Side-chain swaps in a minibinder against HPr

The target was the phosphocarrier protein HPr.

Target sequence: MTVTTMADGGEIGMQDAMGHALLTNAVGLHARPSVKLTQLAKRFASTVEIAIAADGPWTDAKSPVKIMRVKAAKGETLYVRANGPDAAEAVRALADLVNRKFDEE

Starting minibinder sequence: SERERVFAALESFFLQFLEARQEGDYDRAKRLHRRFRRLLNAYDGEVPEYIKEIARYMKFWAREIEEMEAEAGGESQ

Structure prediction before any mutation:
């Protein structure tokens, strides 16, 4: 798991962070994992987005319907980015959730 | 379009269901599930897979709510 903080002092109180994790759970981002990911993302003040490619397109991680439409599958890399006061924490938490297989295995 | 409007309404019922469950408002969650099913059952067109996944999710948790209530309040039933 890799978390990169890209805003360093120039965006005071607001940081950019990016990370990624491999989807290894059998169903990927079906309804239940998507709801769990969304509920976790909503705990952070930062904007949080996901993608299945490093260059996007980026999807709001706080919208369970939009997350489900991505249809991310087992074996795909889930990219996470965040911007805000707790961005690094948000990226780490979401990547950790993915690495734990959404606590469902 | 009508398709888009129906799916937006189904999505709204789902989002409200999630909120109701989080707040422990199980009566509201059950009502939202019934409204979702009624609208979905009335829709005549092709249903995308993500809506089917939402339907399965809501059905699962609605059943869990009913079983919890039967165990807690309806032991004589």
């Amino acid at each position: 798991m890799t978390v990169t903080t890209m805003a360093d002092g120039g965006e005071i109180g607001m940081q950019d962070a990016m990370g990624h994790a491999l989807l290894t759970n059998a169903v990927g981002l079906h309804a239940r994992p998507s709801v769990k990911l969304t509920q976790l993302a909503k705990r952070f003040a930062s904007t949080v987005e996901i993608a299945i490619a490093a260059d996007g397109p980026w999807t709001d991680a706080k919208s369970p319907v939009k997350i489900m439409r991505v249809k991310a599958a087992k074996g795909e890399t889930l990219y996470v980015r965040a911007n805000g006061p707790d961005a690094a924490e948000a990226v780490r938490a979401l990547a950790d959730l993915v690495n734990r297989k959404f606590d469902e295995e | 379009s009508e398709r888009e409007r129906v799916f937006a309404a189904l999505e709204s019922f789902f989002l409200q269901f999630l909120e109701a469950r989080q707040e422990g408002d199980y009566d509201r969650a059950k009502r939202l599930h019934r409204r979702f099913r009624r609208l979905l059952n009335a829709y005549d067109g092709e249903v995308p897979e993500y809506i089917k996944e939402i339907a399965r999710y809501m059905k699962f948790w609605a059943r869990e709510i009913e079983e919890m209530e039967a165990e807690a309040g309806g032991e004589s039933q």

All structures and binding outcomes here were computed predictions, not laboratory measurements.

Trial 1 swapped binder L to R at position 15 and E to L at position 53, and should both be adopted, the target was predicted to be held more weakly. In the starting design, binder L15 on helix 1 rested against target P64, while binder E53 on helix 3 only grazed target H30, A31 and M68. The variant had no reliable bound pose, though a charged arginine plausibly suited the nonpolar proline ring poorly. The starting design remained the template, the best design so far, on which each trial was built.

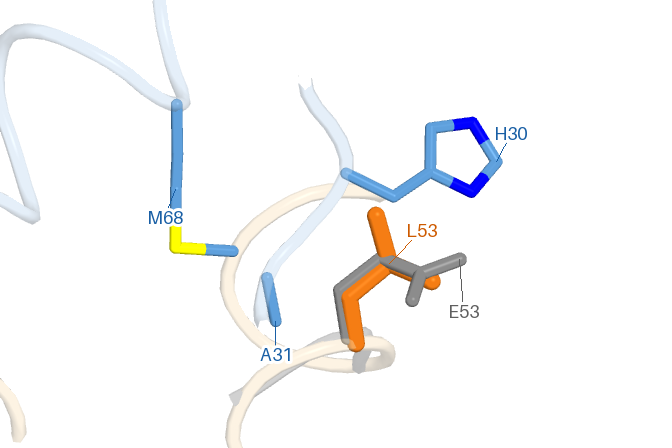
E to L at position 53, overlaid on the template's pose, with the old side chain gray, the new one orange, and target H30, A31 and M68 blue. These views use one predicted model apiece and draw its polar contacts as dashes; some don't hold up in repeat predictions, and the text doesn't count them.

Trial 2 swapped E to I at position 11 and F to I at position 14, and the prediction, in a word, was worse. On helix 1, binder E11 had touched target V65 and formed a salt bridge, a pairing of opposite charges, with target R69. Binder F14 had covered target P64 and V65. The new contacts were uncertain, but isoleucine offered neither a charge nor a broad ring.

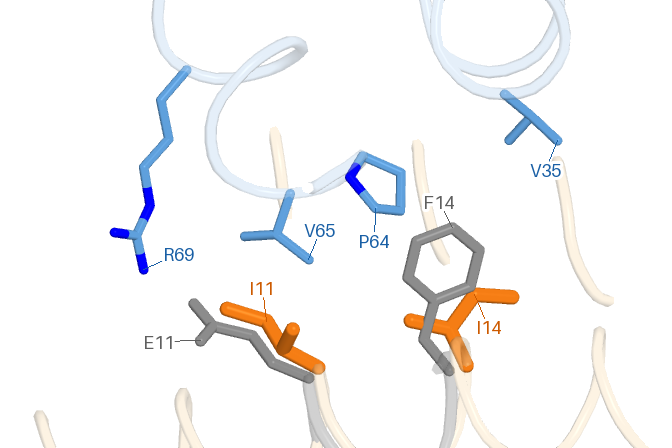
E to I at position 11 and F to I at position 14, overlaid near target V35, P64, V65 and R69.

With I to F at position 54 and F to Y at position 60 installed, trial 3 gave a binder predicted to be inferior. On helix 3, binder I54 had nestled against target M68, and binder F60 had only brushed target R32. The variant could not be placed with confidence. A ring at position 54 may have crowded the methionine, although neither swap was tested alone.

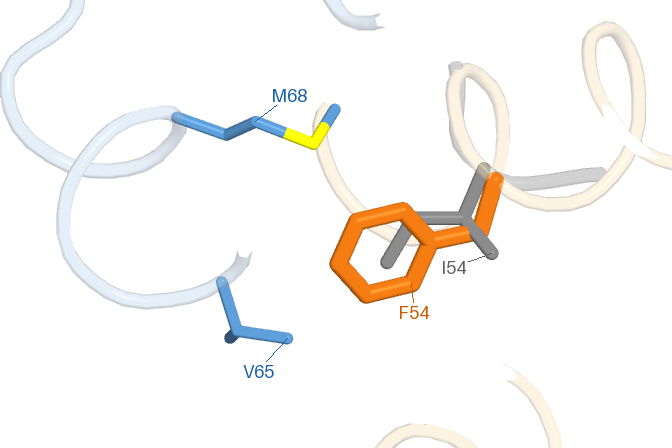
I to F at position 54, superimposed on the template's pose beside target V65 and M68.

In trial 4, the computed binding call for E to D at position 11 and Y to H at position 50 was a loss. Binder E11 and Y50, the latter on helix 3, had both touched target V65 and held target R69, by a salt bridge and a hydrogen bond respectively. No trustworthy pose emerged. Both replacements were shorter and perhaps fell short of the arginine, even though aspartate kept the negative charge.

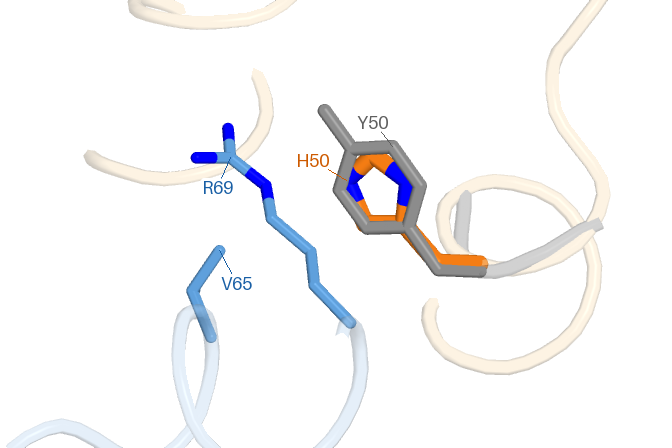
Y to H at position 50, overlaid beside target V65 and R69.

In trial 5, the variant with E to F at position 11 and L to V at position 18 made a modelled interaction that lost strength against the template. Binder L18, on helix 1, had leaned on target V35 and P64. With no dependable new pose, the likely costs were valine's shorter reach and the removal of the binder charge that paired with target R69.

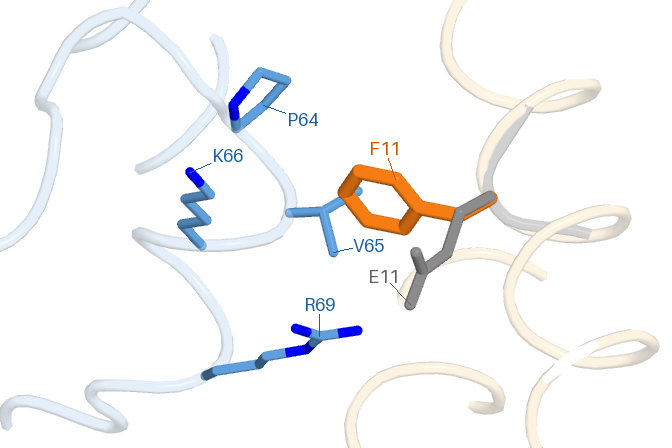
E to F at position 11, superimposed near target P64, V65, K66 and R69.

Following E to D at position 11 and Y to F at position 57 in trial 6, predicted affinity decreased relative to the template. Binder Y57, on helix 3, had lain across target A31, R32 and V35. The variant's placement was unresolved, but both swaps were conservative, suggesting that the acid's reach toward target R69, the tyrosine hydroxyl, or both mattered.

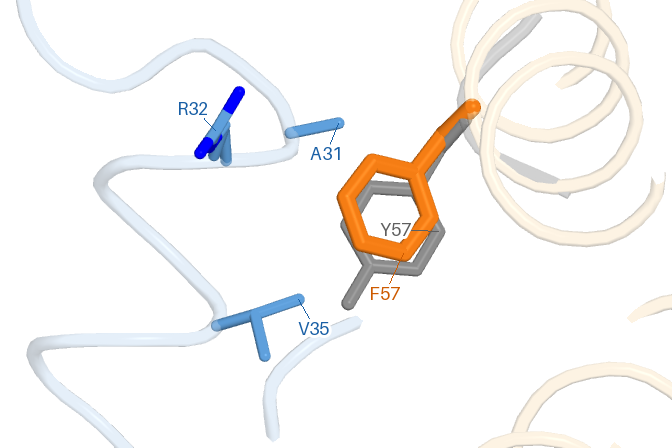
Y to F at position 57, overlaid beside target A31, R32 and V35.

Trial 7 swapped F to Y at position 14 and E to F at position 53, and with these adopted, a weaker hold on the target was expected. No convincing complex was found. The first swap added a hydroxyl where the binder had met nonpolar target P64 and V65, and burying a hydroxyl without a partner is generally costly. The second may have put too much bulk near target H30, A31 and M68.

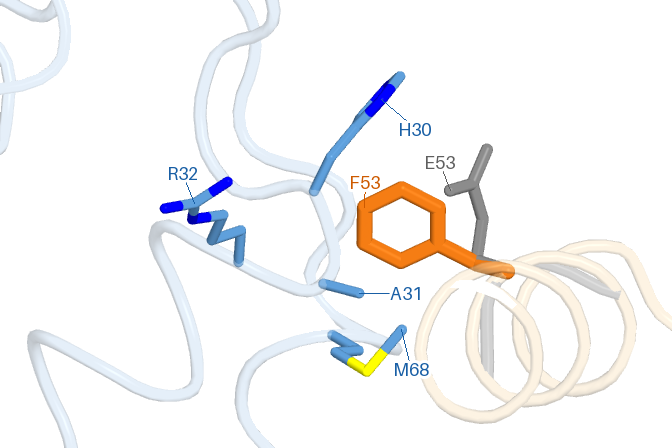
E to F at position 53, superimposed near target H30, A31, R32 and M68.

For trial 8, L to M at position 18 and Y to V at position 50, the one-word prediction was worse. The new contacts could not be trusted, but valine had no way to reproduce the tyrosine's hydrogen bond to target R69 and offered less surface to target V65. The flexible methionine may also have settled less readily against target V35 and P64.

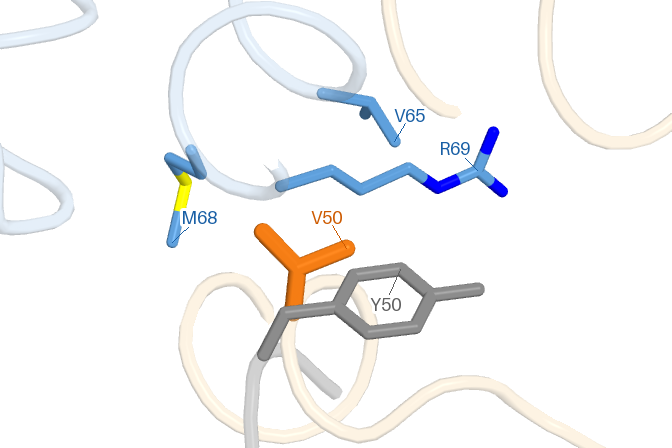
Y to V at position 50, with target V65, M68 and R69.

With E to Y at position 53 and F to Q at position 60 in place, the binder of trial 9 was modelled as inferior. Both original residues had only skimmed the target, binder E53 near target H30, A31 and M68, and binder F60 near target R32. The variant lacked a reliable pose, so the contacts did not explain the loss.

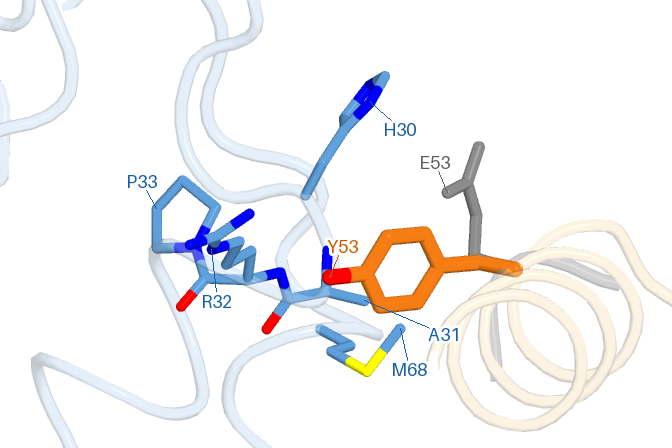
E to Y at position 53, overlaid near target H30, A31, R32, P33 and M68.

In trial 10, the predicted binding call for L to M at position 15 and L to F at position 18 was a loss. Both binder leucines had touched target P64, and binder L18 also reached target V35. Where the replacements sat was uncertain. Since both were still hydrophobic, shape probably mattered on this patch as well as greasiness.

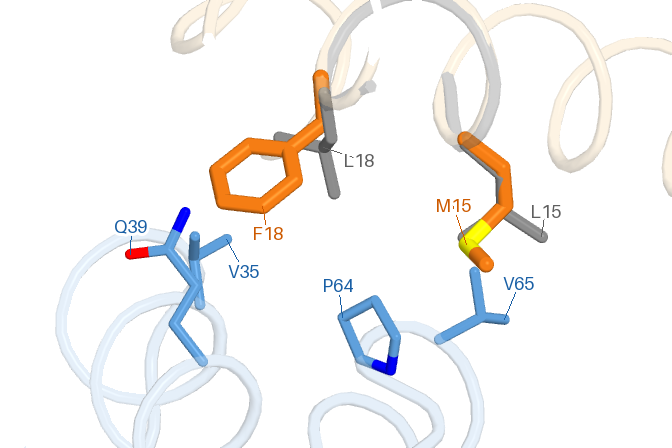
L to F at position 18 and L to M at position 15, overlaid near target V35, Q39, P64 and V65.

In trial 11, the variant with E to N at position 53 and W to V at position 61 made a predicted interaction that gained greatly in strength over the template. Where binder E53 had made only glancing contact, N53 formed a hydrogen bond to the backbone of target M68. Unlike a charged glutamate, asparagine can donate such bonds as well as accept them. Further along helix 3, binder W61 had grazed target R32, whereas V61 made no lasting contact. The new bond, the removal of a bulky ring near the arginine, or both may have helped. This variant became the template, carrying both swaps forward.

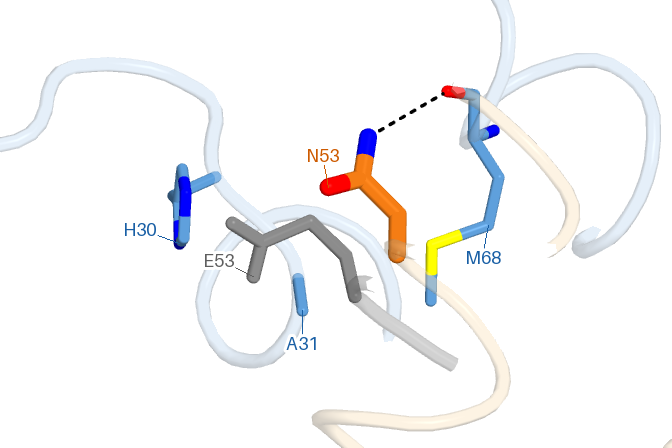
E to N at position 53, with target H30, A31 and M68.

After F to L at position 14 and R to Y at position 56 in trial 12, computed affinity fell sharply relative to the new template. There, binder F14 spanned target P64, V65 and M68, while binder R56 on helix 3 lay against target H30 and hydrogen-bonded to it. The variant had no credible pose. Leucine may have underfilled the nonpolar patch, and a rigid tyrosine may have failed to follow arginine's path to the histidine.

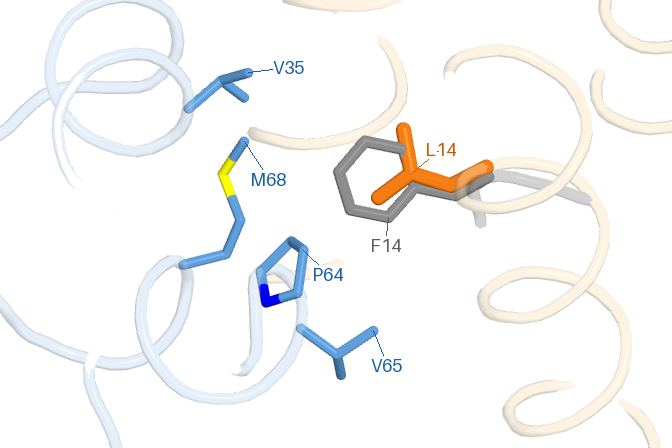
F to L at position 14, superimposed near target V35, P64, V65 and M68.

Trial 13 swapped N to F at position 53 and R to Q at position 56, and were both adopted, the target was expected to be held far more weakly. No new contacts could be assigned with confidence. Phenylalanine's side chain could not hydrogen-bond to the backbone of target M68, and glutamine had less reach toward target H30, so either swap could have been responsible.

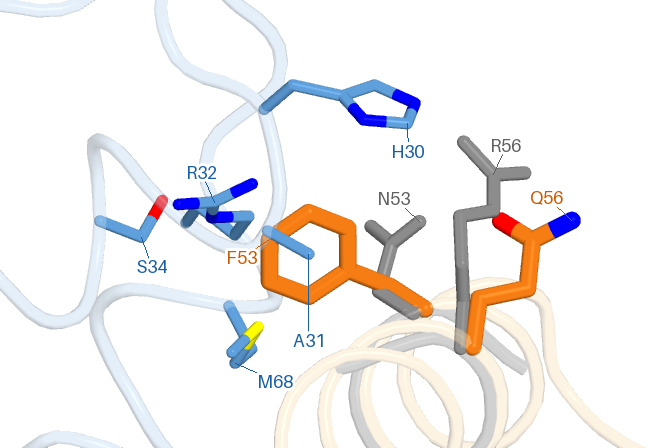
N to F at position 53 and R to Q at position 56, overlaid near target H30, A31, R32, S34 and M68.

Trial 14 swapped L to I at position 18 and Y to F at position 50, and one word summed up the prediction: worse. Binder F50 still lay against target V65, M68 and R69 but lost the hydrogen bond to that arginine. Binder I18 kept target P64 and added target V35. Elsewhere, binder F14 picked up target V35, and binder N53 settled against target H30 and M68. The extra packing apparently did not repay the missing hydrogen bond, although isoleucine could have carried its own cost.

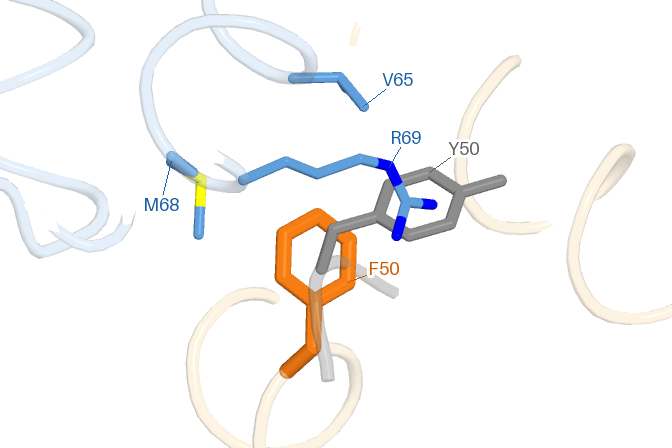
Y to F at position 50, with target V65, M68 and R69.

With E to P at position 11 and E to Q at position 64 installed, trial 15 produced a binder predicted to be far inferior. Binder E64, on helix 3, had no persistent target contact, whereas binder E11 touched target V65 and paired with target R69. The variant's pose was unresolved, but proline was the likelier culprit, since it removed that charge and tends to disrupt helices.

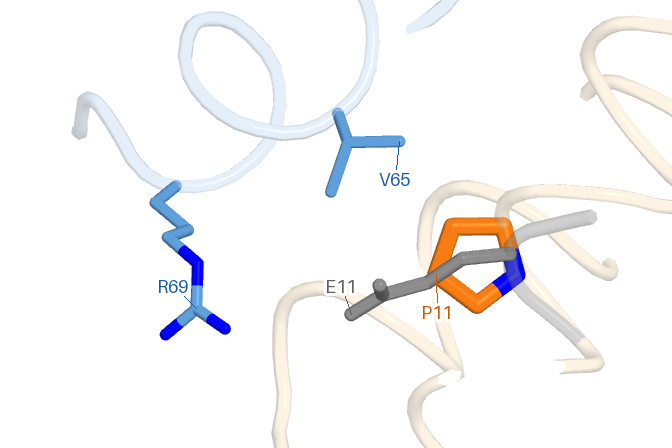
E to P at position 11, overlaid beside target V65 and R69.

In trial 16, the computed binding call for E to P at position 11 and E to K at position 64 was a large loss. Again there was no reliable pose, and no acid at binder position 11 to meet target R69. The shared proline suggested a shared cause, but both trials also removed binder E64, so a contribution from that position remained possible.

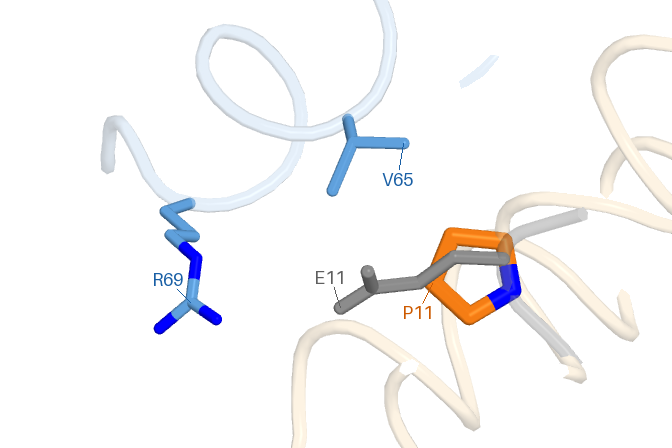
E to P at position 11, superimposed on the template's pose with target V65 and R69.

In trial 17, the variant with Y to E at position 50 and R to N at position 56 made a modelled interaction that lost a great deal of strength against the template. Binder Y50 had covered target V65, M68 and R69, and binder R56 had held target H30. The new arrangement was uncertain. Glutamate could in principle pair with the target arginine but probably suited its nonpolar neighbours poorly, and asparagine may have been too short to reach the histidine.

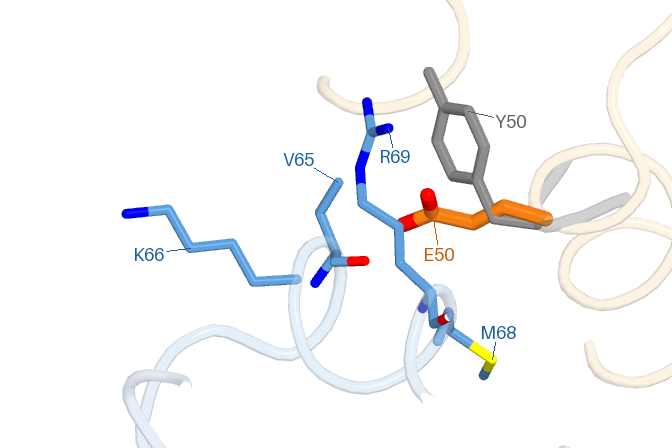
Y to E at position 50, overlaid near target V65, K66, M68 and R69.

Following F to E at position 60 and E to G at position 75 in trial 18, predicted affinity increased over the template. Binder F60 had rested against target R32, and E60 formed a salt bridge with it instead. Binder position 75, near the chain's end, made no consistent target contact before or after. The new charge pair was therefore the more plausible cause, though it was not tested alone. Both swaps were kept.

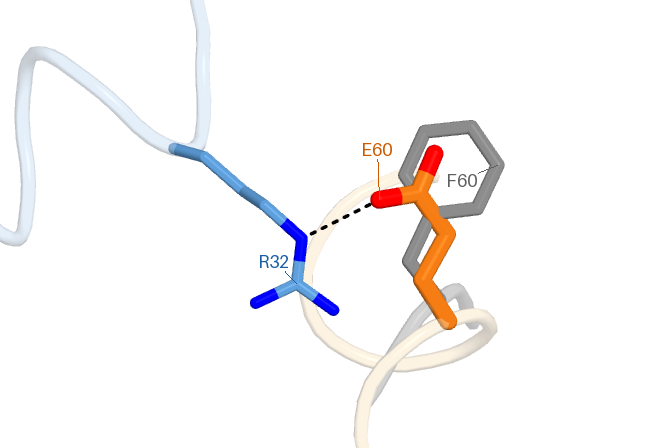
F to E at position 60, with target R32.

The trial 18 variant was the best design overall, predicted to bind far better than the start. It carried E to N at position 53, F to E at position 60, W to V at position 61 and E to G at position 75.

Final sequence: SERERVFAALESFFLQFLEARQEGDYDRAKRLHRRFRRLLNAYDGEVPEYIKNIARYMKEVAREIEEMEAEAGGGSQ

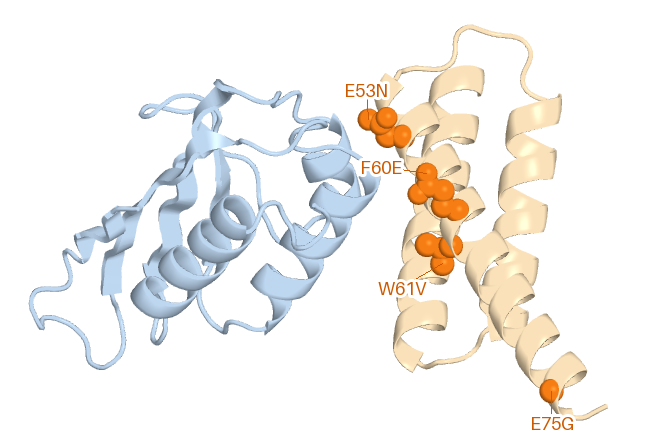
The final complex, with the target pale blue, the binder pale orange, and side chains that differ from the start as orange spheres.

The predictions favored a binder that covered HPr's nonpolar surface with closely fitting side chains. Binder F14, L15 and L18 gathered around target P64, with the first two also reaching target V65. Binder F14, Y50 and I54 met target M68, and binder Y57 lay across target A31, R32 and V35.

They also favored polar partners for the target's arginines: glutamate at binder position 11 and tyrosine at 50 for target R69, and glutamates at 60 and 64, both of which formed salt bridges with target R32 in the final model. Arginine at binder position 56 supplied the contact with target H30. Asparagine at 53 and valine at 61 were favored as a pair, although the asparagine's hydrogen bond was not among the final contacts.

Because swaps came in pairs, the cautions for single positions remained inferences. The predictions argued against shortening or removing the acid at binder position 11, replacing the tyrosine at 50, placing bulky hydrophobic or aromatic side chains at 53, and reshaping the residues at 14, 15, 18, 54, 56 and 57, even with chemically similar substitutes.